# Reading a minibinder interface on an MmcQ/YjbR protein

A tryptophan on a loop is the landmark of this site on an MmcQ/YjbR family DNA-binding protein from Acidobacteriota. Beside it lie strands bearing both hydrophobic and charged side chains, along with a glycine-rich loop.

Target sequence: MNIEQLRKYCLSFQGATEDIKWGADLCFSVGAKMFCVTGADGGGGMSFKCTPQKFDELIERQGIDPAAYVGRYKWVHISNQKAVTPKELKDLIAESYRLVFDKLPPNVKKSIS

Starting minibinder, 79 residues: GLSREEKKALLALHKKTLVKAKKMYKESKAAFYAFKAKASEKSEEDMDALEEMFVAVFRPQQRIKELQAAIKQLEKELQ

Predicted starting complex, target first:
């Protein structure tokens, strides 16, 4: 999945927006909370949120590393997309979106729905 | 292939970009630890904020590693 395919997929989620952060990262958000991050130039792999169980499973794979794990949910970083199939990657990103959306305040969820 | 002139230009660009990435990393890291010192582990809101702030630390850190590797390779090619 290249950067244009990733943009199209991430922006297909209801209420999803994109923004450049930290000087060079393309961030996809819903309700002002990030669910997927990649390099704005198409490099630097991609990072997204997952459950603790999925985190433990994914970080055992070559090409997937922990990115953030101080909160209730965890973030992984995929440096090599060969670690996942295209379908699996889409499912993981969709789950990241769902995890973020589900924690949004009710009034924010209503404004997106 | 890049020409010698193109490699020199890319090297200069990478060095400039590396300075920016290091600045961003330093700022994000300082902000993360400043907030962490005040954050409550019992607060989901605080832990969610720490999580996002840590992503802001991790991303420029990864970019620094990539730029340093690219700079080293270009310098080797230009010797």
């Amino acid at each position: 999945m290249n950067i244009e395919q990733l943009r199209k997929y991430c922006l297909s989620f209801q209420g999803a927006t994109e923004d450049i952060k930290w000087g060079a990262d393309l961030c996809f958000s819903v309700g002002a909370k990030m669910f997927c991050v990649t390099g704005a130039d198409g490099g630097g792999g991609m990072s997204f949120k997952c459950t603790p169980q999925k985190f433990d499973e994914l970080i055992e794979r070559q090409g997937i590393d922990p990115a953030a794990y101080v909160g209730r949910y965890k973030w992984v970083h995929i440096s090599n997309q060969k670690a996942v199939t295209p379908k699996e990657l889409k499912d993981l990103i969709a789950e990241s979106y769902r995890l973020v959306f589900d924690k949004l305040p009710p009034n924010v969820k209503k404004s997106i729905s | 292939g890049l020409s010698r002139e193109e490699k020199k230009a890319l090297l200069a660009l990478h060095k400039k970009t590396l300075v920016k990435a290091k600045k961003m990393y330093k700022e994000s890291k300082a902000a993360f630890y400043a907030f962490k010192a005040k954050a409550s582990e019992k607060s989901e809101e605080d832990m969610d904020a720490l999580e996002e702030m840590f992503v802001a630390v991790f991303r420029p850190q990864q970019r620094i590693k990539e730029l340093q590797a690219a700079i080293k390779q270009l310098e080797k090619e230009l010797q």

Every structure and change in binding described here is a computational prediction, not an experimental observation.

The binder's second helix supplies most of the starting interface. Its V55, A56 and R59 meet that tryptophan, target W22, as does M24 from the binder's first helix. Each design mutates the baseline, meaning the best sequence so far, and mutations always refer to the binder.

## The middle of the second helix

Problem: What happens when E51V, F54Y and F58L are made together?

Solution: Predicted binding is weaker. In the baseline, binder E51 forms a salt bridge with target K49 and a hydrogen bond with target W75, while the phenylalanines lie against target A67, A68 and H77. Valine cannot make those polar bonds, but the mutant has no reliable modelled placement, and no single mutation can be blamed.

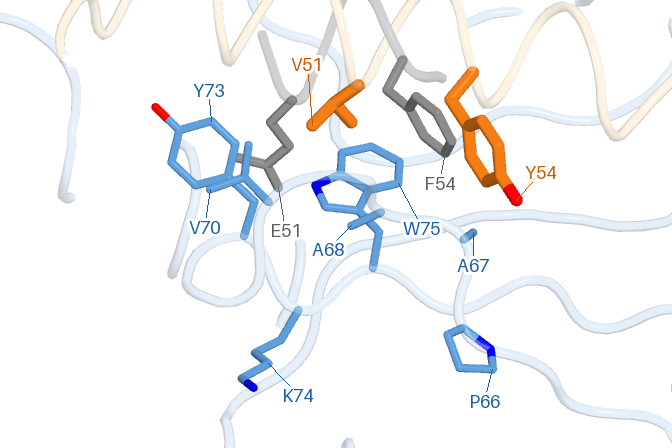
E51V and F54Y near target A68, Y73 and W75, with old side chains gray, new ones orange and target residues blue. Throughout, dashed lines are the polar contacts of just the one model drawn; the text goes by what most predictions agree on, which may be fewer bonds.

Problem: How does R59K, which keeps the positive charge, fare?

Solution: It is predicted to be damaging. The arginine rests against target W22, V37 and T38, pairs with target D25, and hydrogen-bonds to the target's S47 and G44 backbone. Lysine probably cannot span this network as a branched guanidinium group does, though where the mutant sits is uncertain.

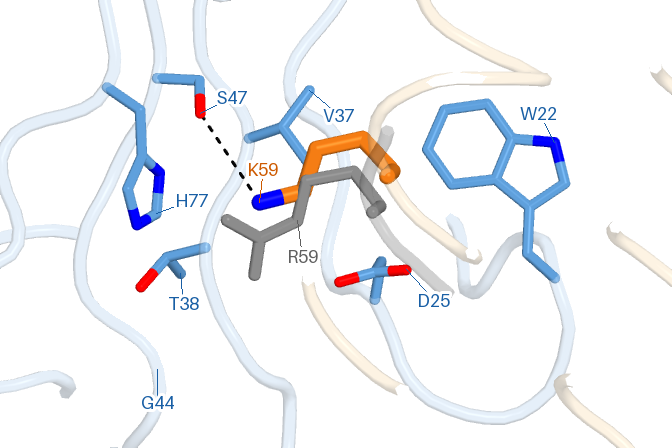
R59K among target W22, D25, G44 and S47.

Problem: What does exchanging an acid for its amide, E52Q, do?

Solution: The modelled interaction gets stronger. Both side chains touch target M34 and hydrogen-bond to its backbone, but glutamine also lies against target K33. A neutral amide, able to donate as well as accept hydrogen bonds, may suit this strand better. Q52 is carried forward.

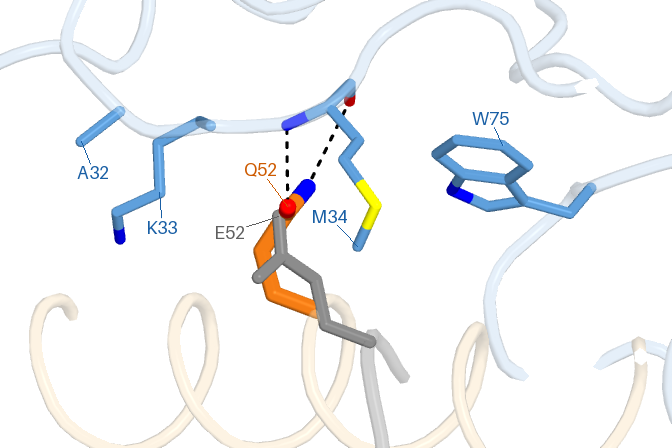
E52Q beside target K33 and M34.

## Around the tryptophan and glycine loops

Problem: What follows from A21R and M24V in the first helix, with Q62V in the second?

Solution: The set is predicted to stabilize the complex. Where alanine had no lasting contact, binder R21 reaches target A24 and forms a salt bridge with target D41. Binder V24 still meets target W22, and V62 adds target G44 to its position's contact with target H77. The charge pair and extra packing may both help, but their shares cannot be separated. All three mutations join Q52 in the baseline.

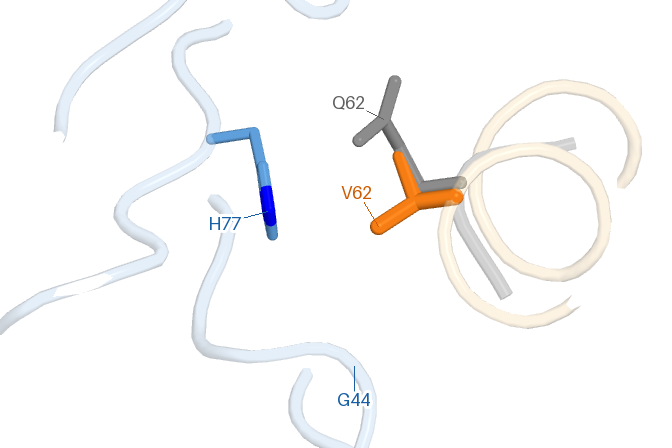
Q62V beside target G44 and H77.

Problem: How does the second helix respond to P60K?

Solution: Predicted binding is much weaker. Lysine lies against target W22, which proline only grazes, yet binder V24 loses that tryptophan and binder R21 loses target A24 and D41. Proline may shape the helix in a way that lets both helices engage this region.

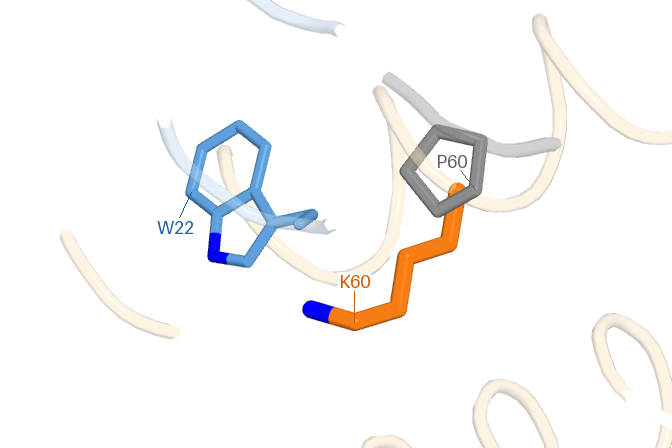
P60K next to target W22.

## The strands and their charged borders

Problem: What is the effect of Q52M?

Solution: It is computed to be unfavorable. Methionine preserves the packing against target K33 and M34 but loses the hydrogen bond to the M34 backbone. That bond appears to matter, even with a new salt bridge between binder D48 and target K33.

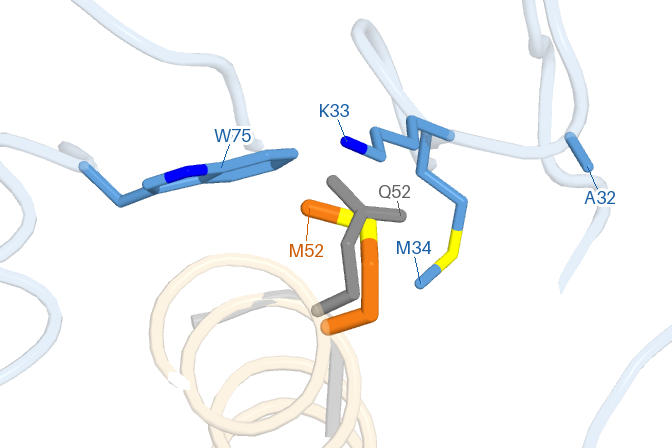
Q52M beside target K33 and M34.

Problem: Where do A49D, R63Q and E66N, spread along the second helix, leave the complex?

Solution: They are predicted to be tolerated, with little net change. Binder D49 forms a salt bridge with target K33, which alanine hardly reaches. Position 63 trades its bridge to target D41 for a hydrogen bond to the target's G44 backbone, and position 66 switches from that backbone to target S79. Gains and losses plausibly cancel, and the baseline stays.

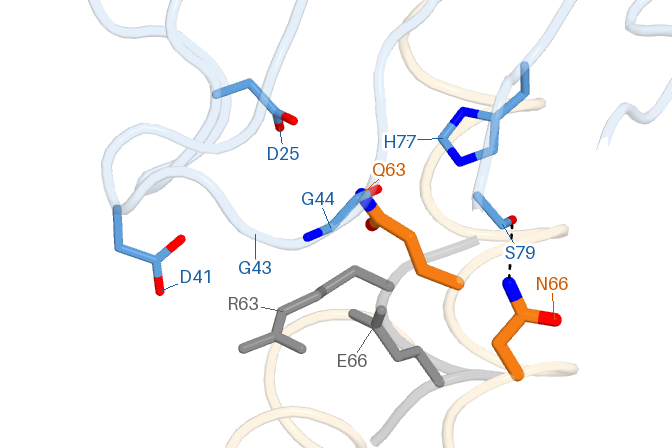
R63Q and E66N near target D41, G44 and S79.

Problem: What do K36R, L50K and E51K do together?

Solution: They are predicted to destabilize the complex severely. Binder K51 keeps target Y73 but loses the bonds to target K49 and W75, while binder K50 puts positive charge near target R72. Position 36 makes no lasting contact either way. Repulsion from this basic patch is a likely cause.

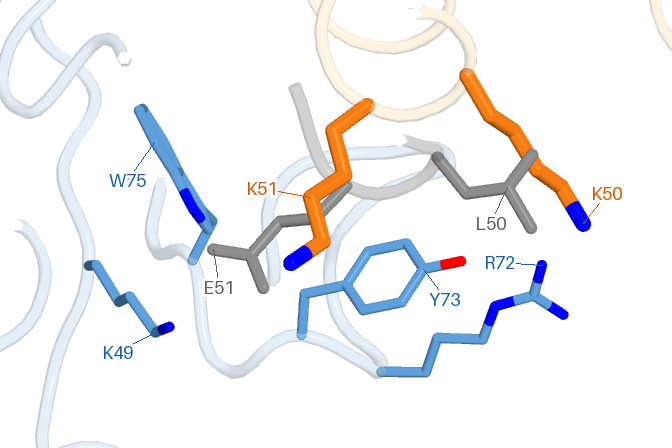
E51K and L50K near target K49, R72, Y73 and W75.

Problem: What comes of enlarging a central hydrophobic residue with V55F?

Solution: The modelled interaction gets weaker. Phenylalanine retains valine's contacts with target W22, M34 and W75 and adds target S47, but binder R59 loses its hydrogen bond to that serine. The ring may crowd the neighboring polar network.

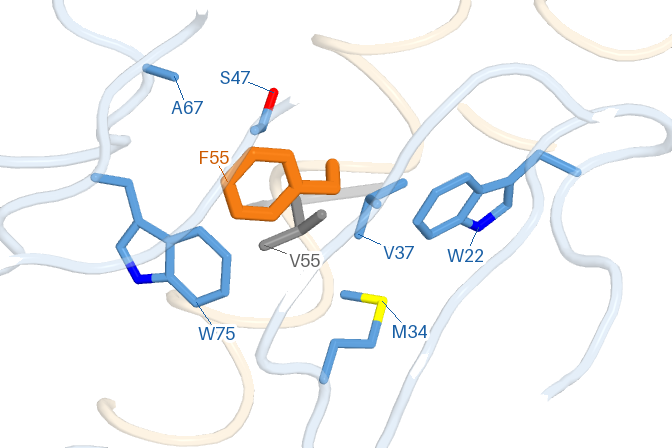
V55F among target W22, M34, S47 and W75.

Problem: How does a design with K29R, Q52E and V62M compare?

Solution: It is computed to be highly unfavorable. Binder E52 keeps its backbone hydrogen bond to target M34 but no longer packs against that residue, and M62 loses target G44. Position 29 stays out of steady contact. The earlier comparison of glutamate with glutamine suggests that the reversal explains part of the loss.

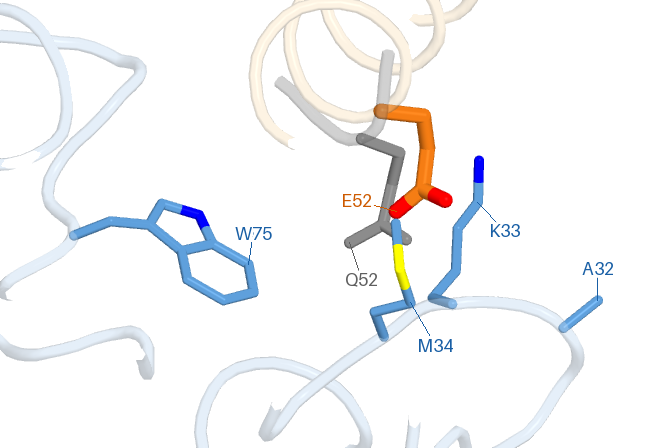
Q52E beside target K33 and M34.

Problem: What about L50W, V55L and R63Q?

Solution: Predicted binding is far weaker. Binder W50, like the leucine before it, only brushes target Y73. Binder L55 loses target M34, and Q63 replaces the salt bridge to target D41 with a hydrogen bond to target D25. Since R63Q appeared in a tolerated design, suspicion leans toward the larger hydrophobic residues, though neither is isolated.

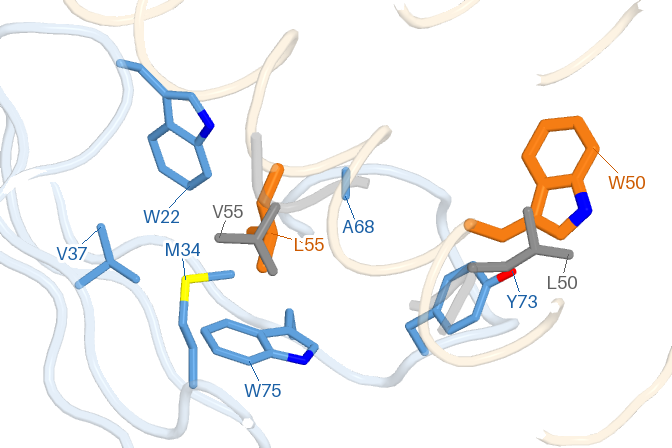
V55L and L50W with target W22, M34, Y73 and W75.

## The aromatic patch

Problem: What results from R21K, E51Y and F58L?

Solution: The combination is predicted to be very damaging. It alters the binder's partners for target D41 and K49 and removes a ring lying against target S47, A67 and W75. Tyrosine cannot supply glutamate's charge, but the mutant complex is too uncertain for its contacts to explain the result.

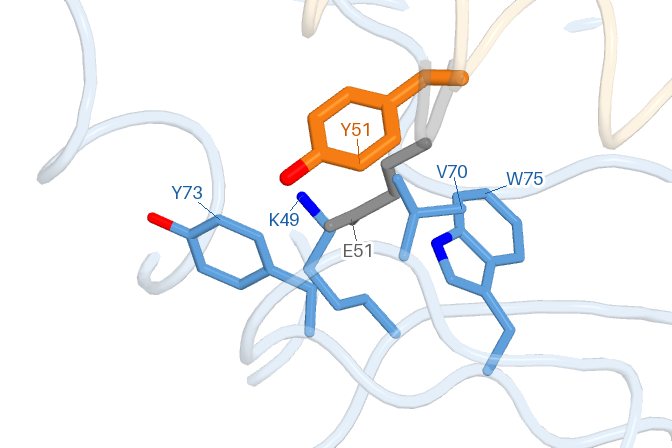
E51Y near target K49, Y73 and W75.

Problem: How do R21S, K36R and E51D play out?

Solution: The modelled interaction weakens. Binder D51 retains the bonds to target K49 and W75 but loses glutamate's packing against them and target Y73. Binder S21 gives up target A24 and D41, and position 36 remains unengaged. Shorter reach at either 21 or 51 could be responsible.

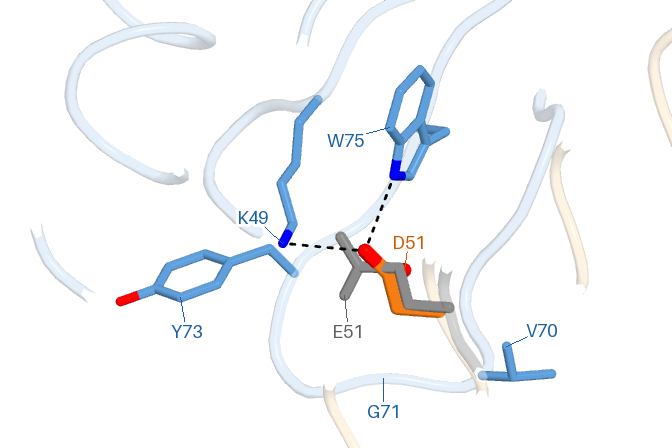
E51D near target K49, Y73 and W75.

Problem: What happens with F32Y and Y33F in the first helix, plus E66S in the second?

Solution: This design is computed to be unfavorable. Binder Y32 turns a glancing contact with target Y73 into a hydrogen bond, while position 33 has no steady partner before or after. Binder S66 loses the bond to the target's G44 backbone, and binder R21 loses target D41. Those losses may outweigh the gain.

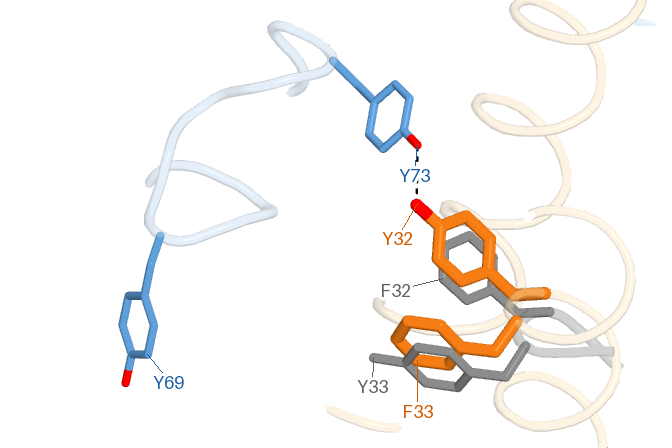
F32Y and Y33F near target Y69 and Y73.

Problem: What does replacing a ring with a flexible chain, F54M, do?

Solution: Predicted binding is essentially unchanged. Phenylalanine covers target A68, Y69 and Y73, whereas methionine covers target Y69, V70, Y73 and W75. This patch seems to accept either shape of sizeable hydrophobic side chain. The baseline keeps F54.

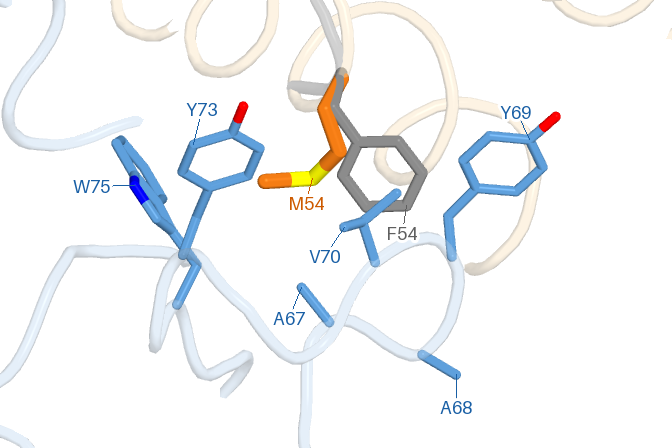
F54M among target A68, Y69, V70, Y73 and W75.

Problem: How do R21T, F32W and P60M affect the complex?

Solution: They are predicted to destabilize it. Binder W32 settles against target Y69 and M60 against target W22, where their predecessors made little contact, but T21 loses target A24 and D41. As with P60K, replacing proline adds contact without a net benefit, although here the missing arginine could also be the cause.

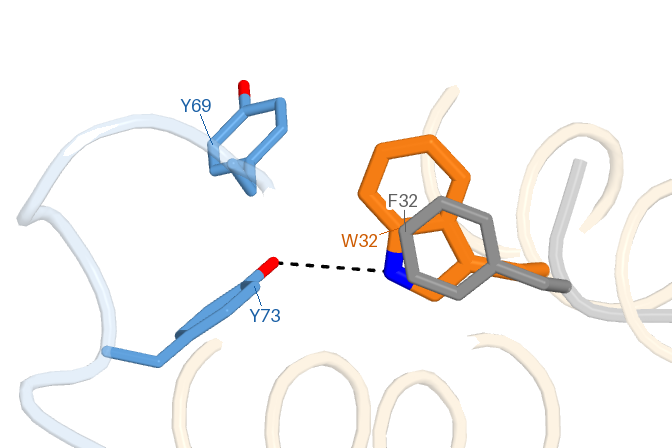
F32W near target Y69 and Y73.

Problem: What is the combined effect of E51S, F54V and V55L?

Solution: Predicted binding is weaker. Binder S51 hydrogen-bonds to target K49 and W75 but cannot form a salt bridge. Binder V54 keeps target Y73 while losing A68 and Y69, and L55 this time retains all of valine's partners. Lost charge pairing and reduced coverage are plausible reasons.

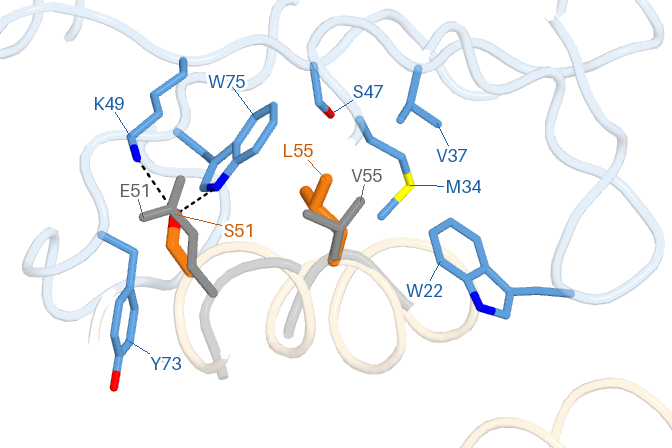
E51S and V55L with target W22, M34, K49 and W75.

## The acidic and basic flanks

Problem: What does R63T do on its own?

Solution: It is predicted to be damaging. Threonine touches target G44 in place of G43 and gives up the salt bridge to target D41. Binder R21 also leaves that aspartate for target D25. Binder R63 may therefore help organize the charge pairs here, though the tolerated design containing R63Q suggests its loss can be offset.

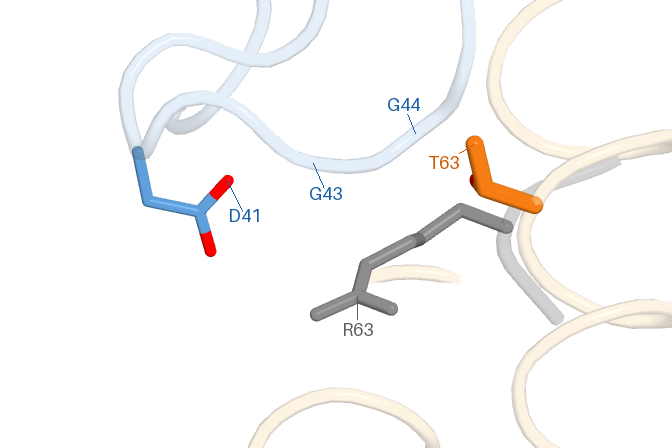
R63T beside target D41, G43 and G44.

Problem: How does the binder fare with R21M, V24I and E51K?

Solution: The modelled interaction gets much weaker. Binder I24 still meets target W22, but M21 merely skims target W22 and A24 and cannot pair with D41. Binder K51 again loses the bonds to target K49 and W75. Breaking charge pairs on both flanks probably contributes.

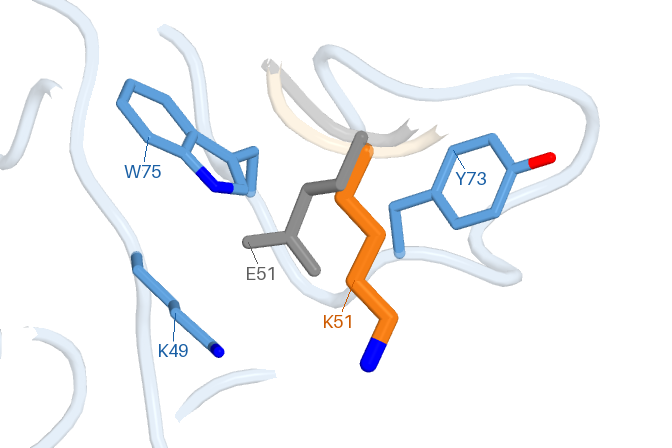
E51K near target K49, Y73 and W75.

## The whole interface

The best design carries A21R, M24V, E52Q and Q62V, and its predicted binding is far stronger than that of the start, with a confidently modelled interface.

Final sequence: GLSREEKKALLALHKKTLVKRKKVYKESKAAFYAFKAKASEKSEEDMDALEQMFVAVFRPQVRIKELQAAIKQLEKELQ

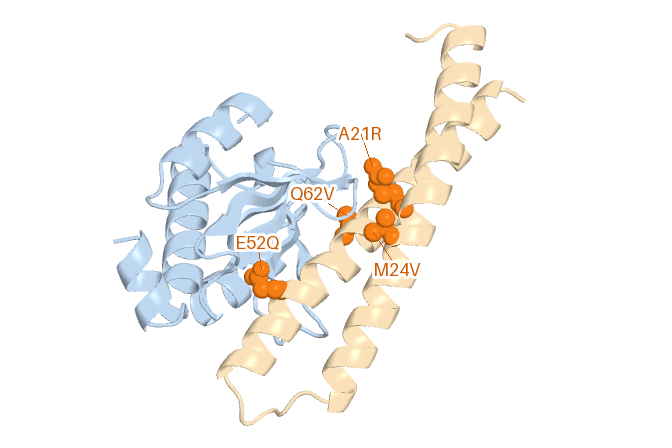
The final complex, with the target pale blue, the binder pale orange and side chains that differ from the start as orange spheres.

The predictions favor a helix with a hydrophobic center and well-matched polar borders. In that center, the binder's compact V55 fits among target W22, M34 and W75, with binder F58 alongside and either phenylalanine or methionine at 54. Binder V24 and A56 cover target W22, and binder V62 meets target G44 and H77.

At the borders, they favor glutamate at binder position 51 for target K49 and W75, glutamine at 52 for the target's M34 backbone, and arginine at 59 for the network around target D25. Arginines at 21 and 63 complement target D41. The evidence for positions 21, 24, 51, 58 and 62 comes only from combined mutations, and position 56 is never varied.

The predictions argue against positive charge facing target K49 and R72, a bulky ring at binder position 55, lysine at 59, and replacing the proline at 60, at least with lysine. On this surface, extra contact tends to bring no predicted benefit when it costs an established hydrogen bond or salt bridge.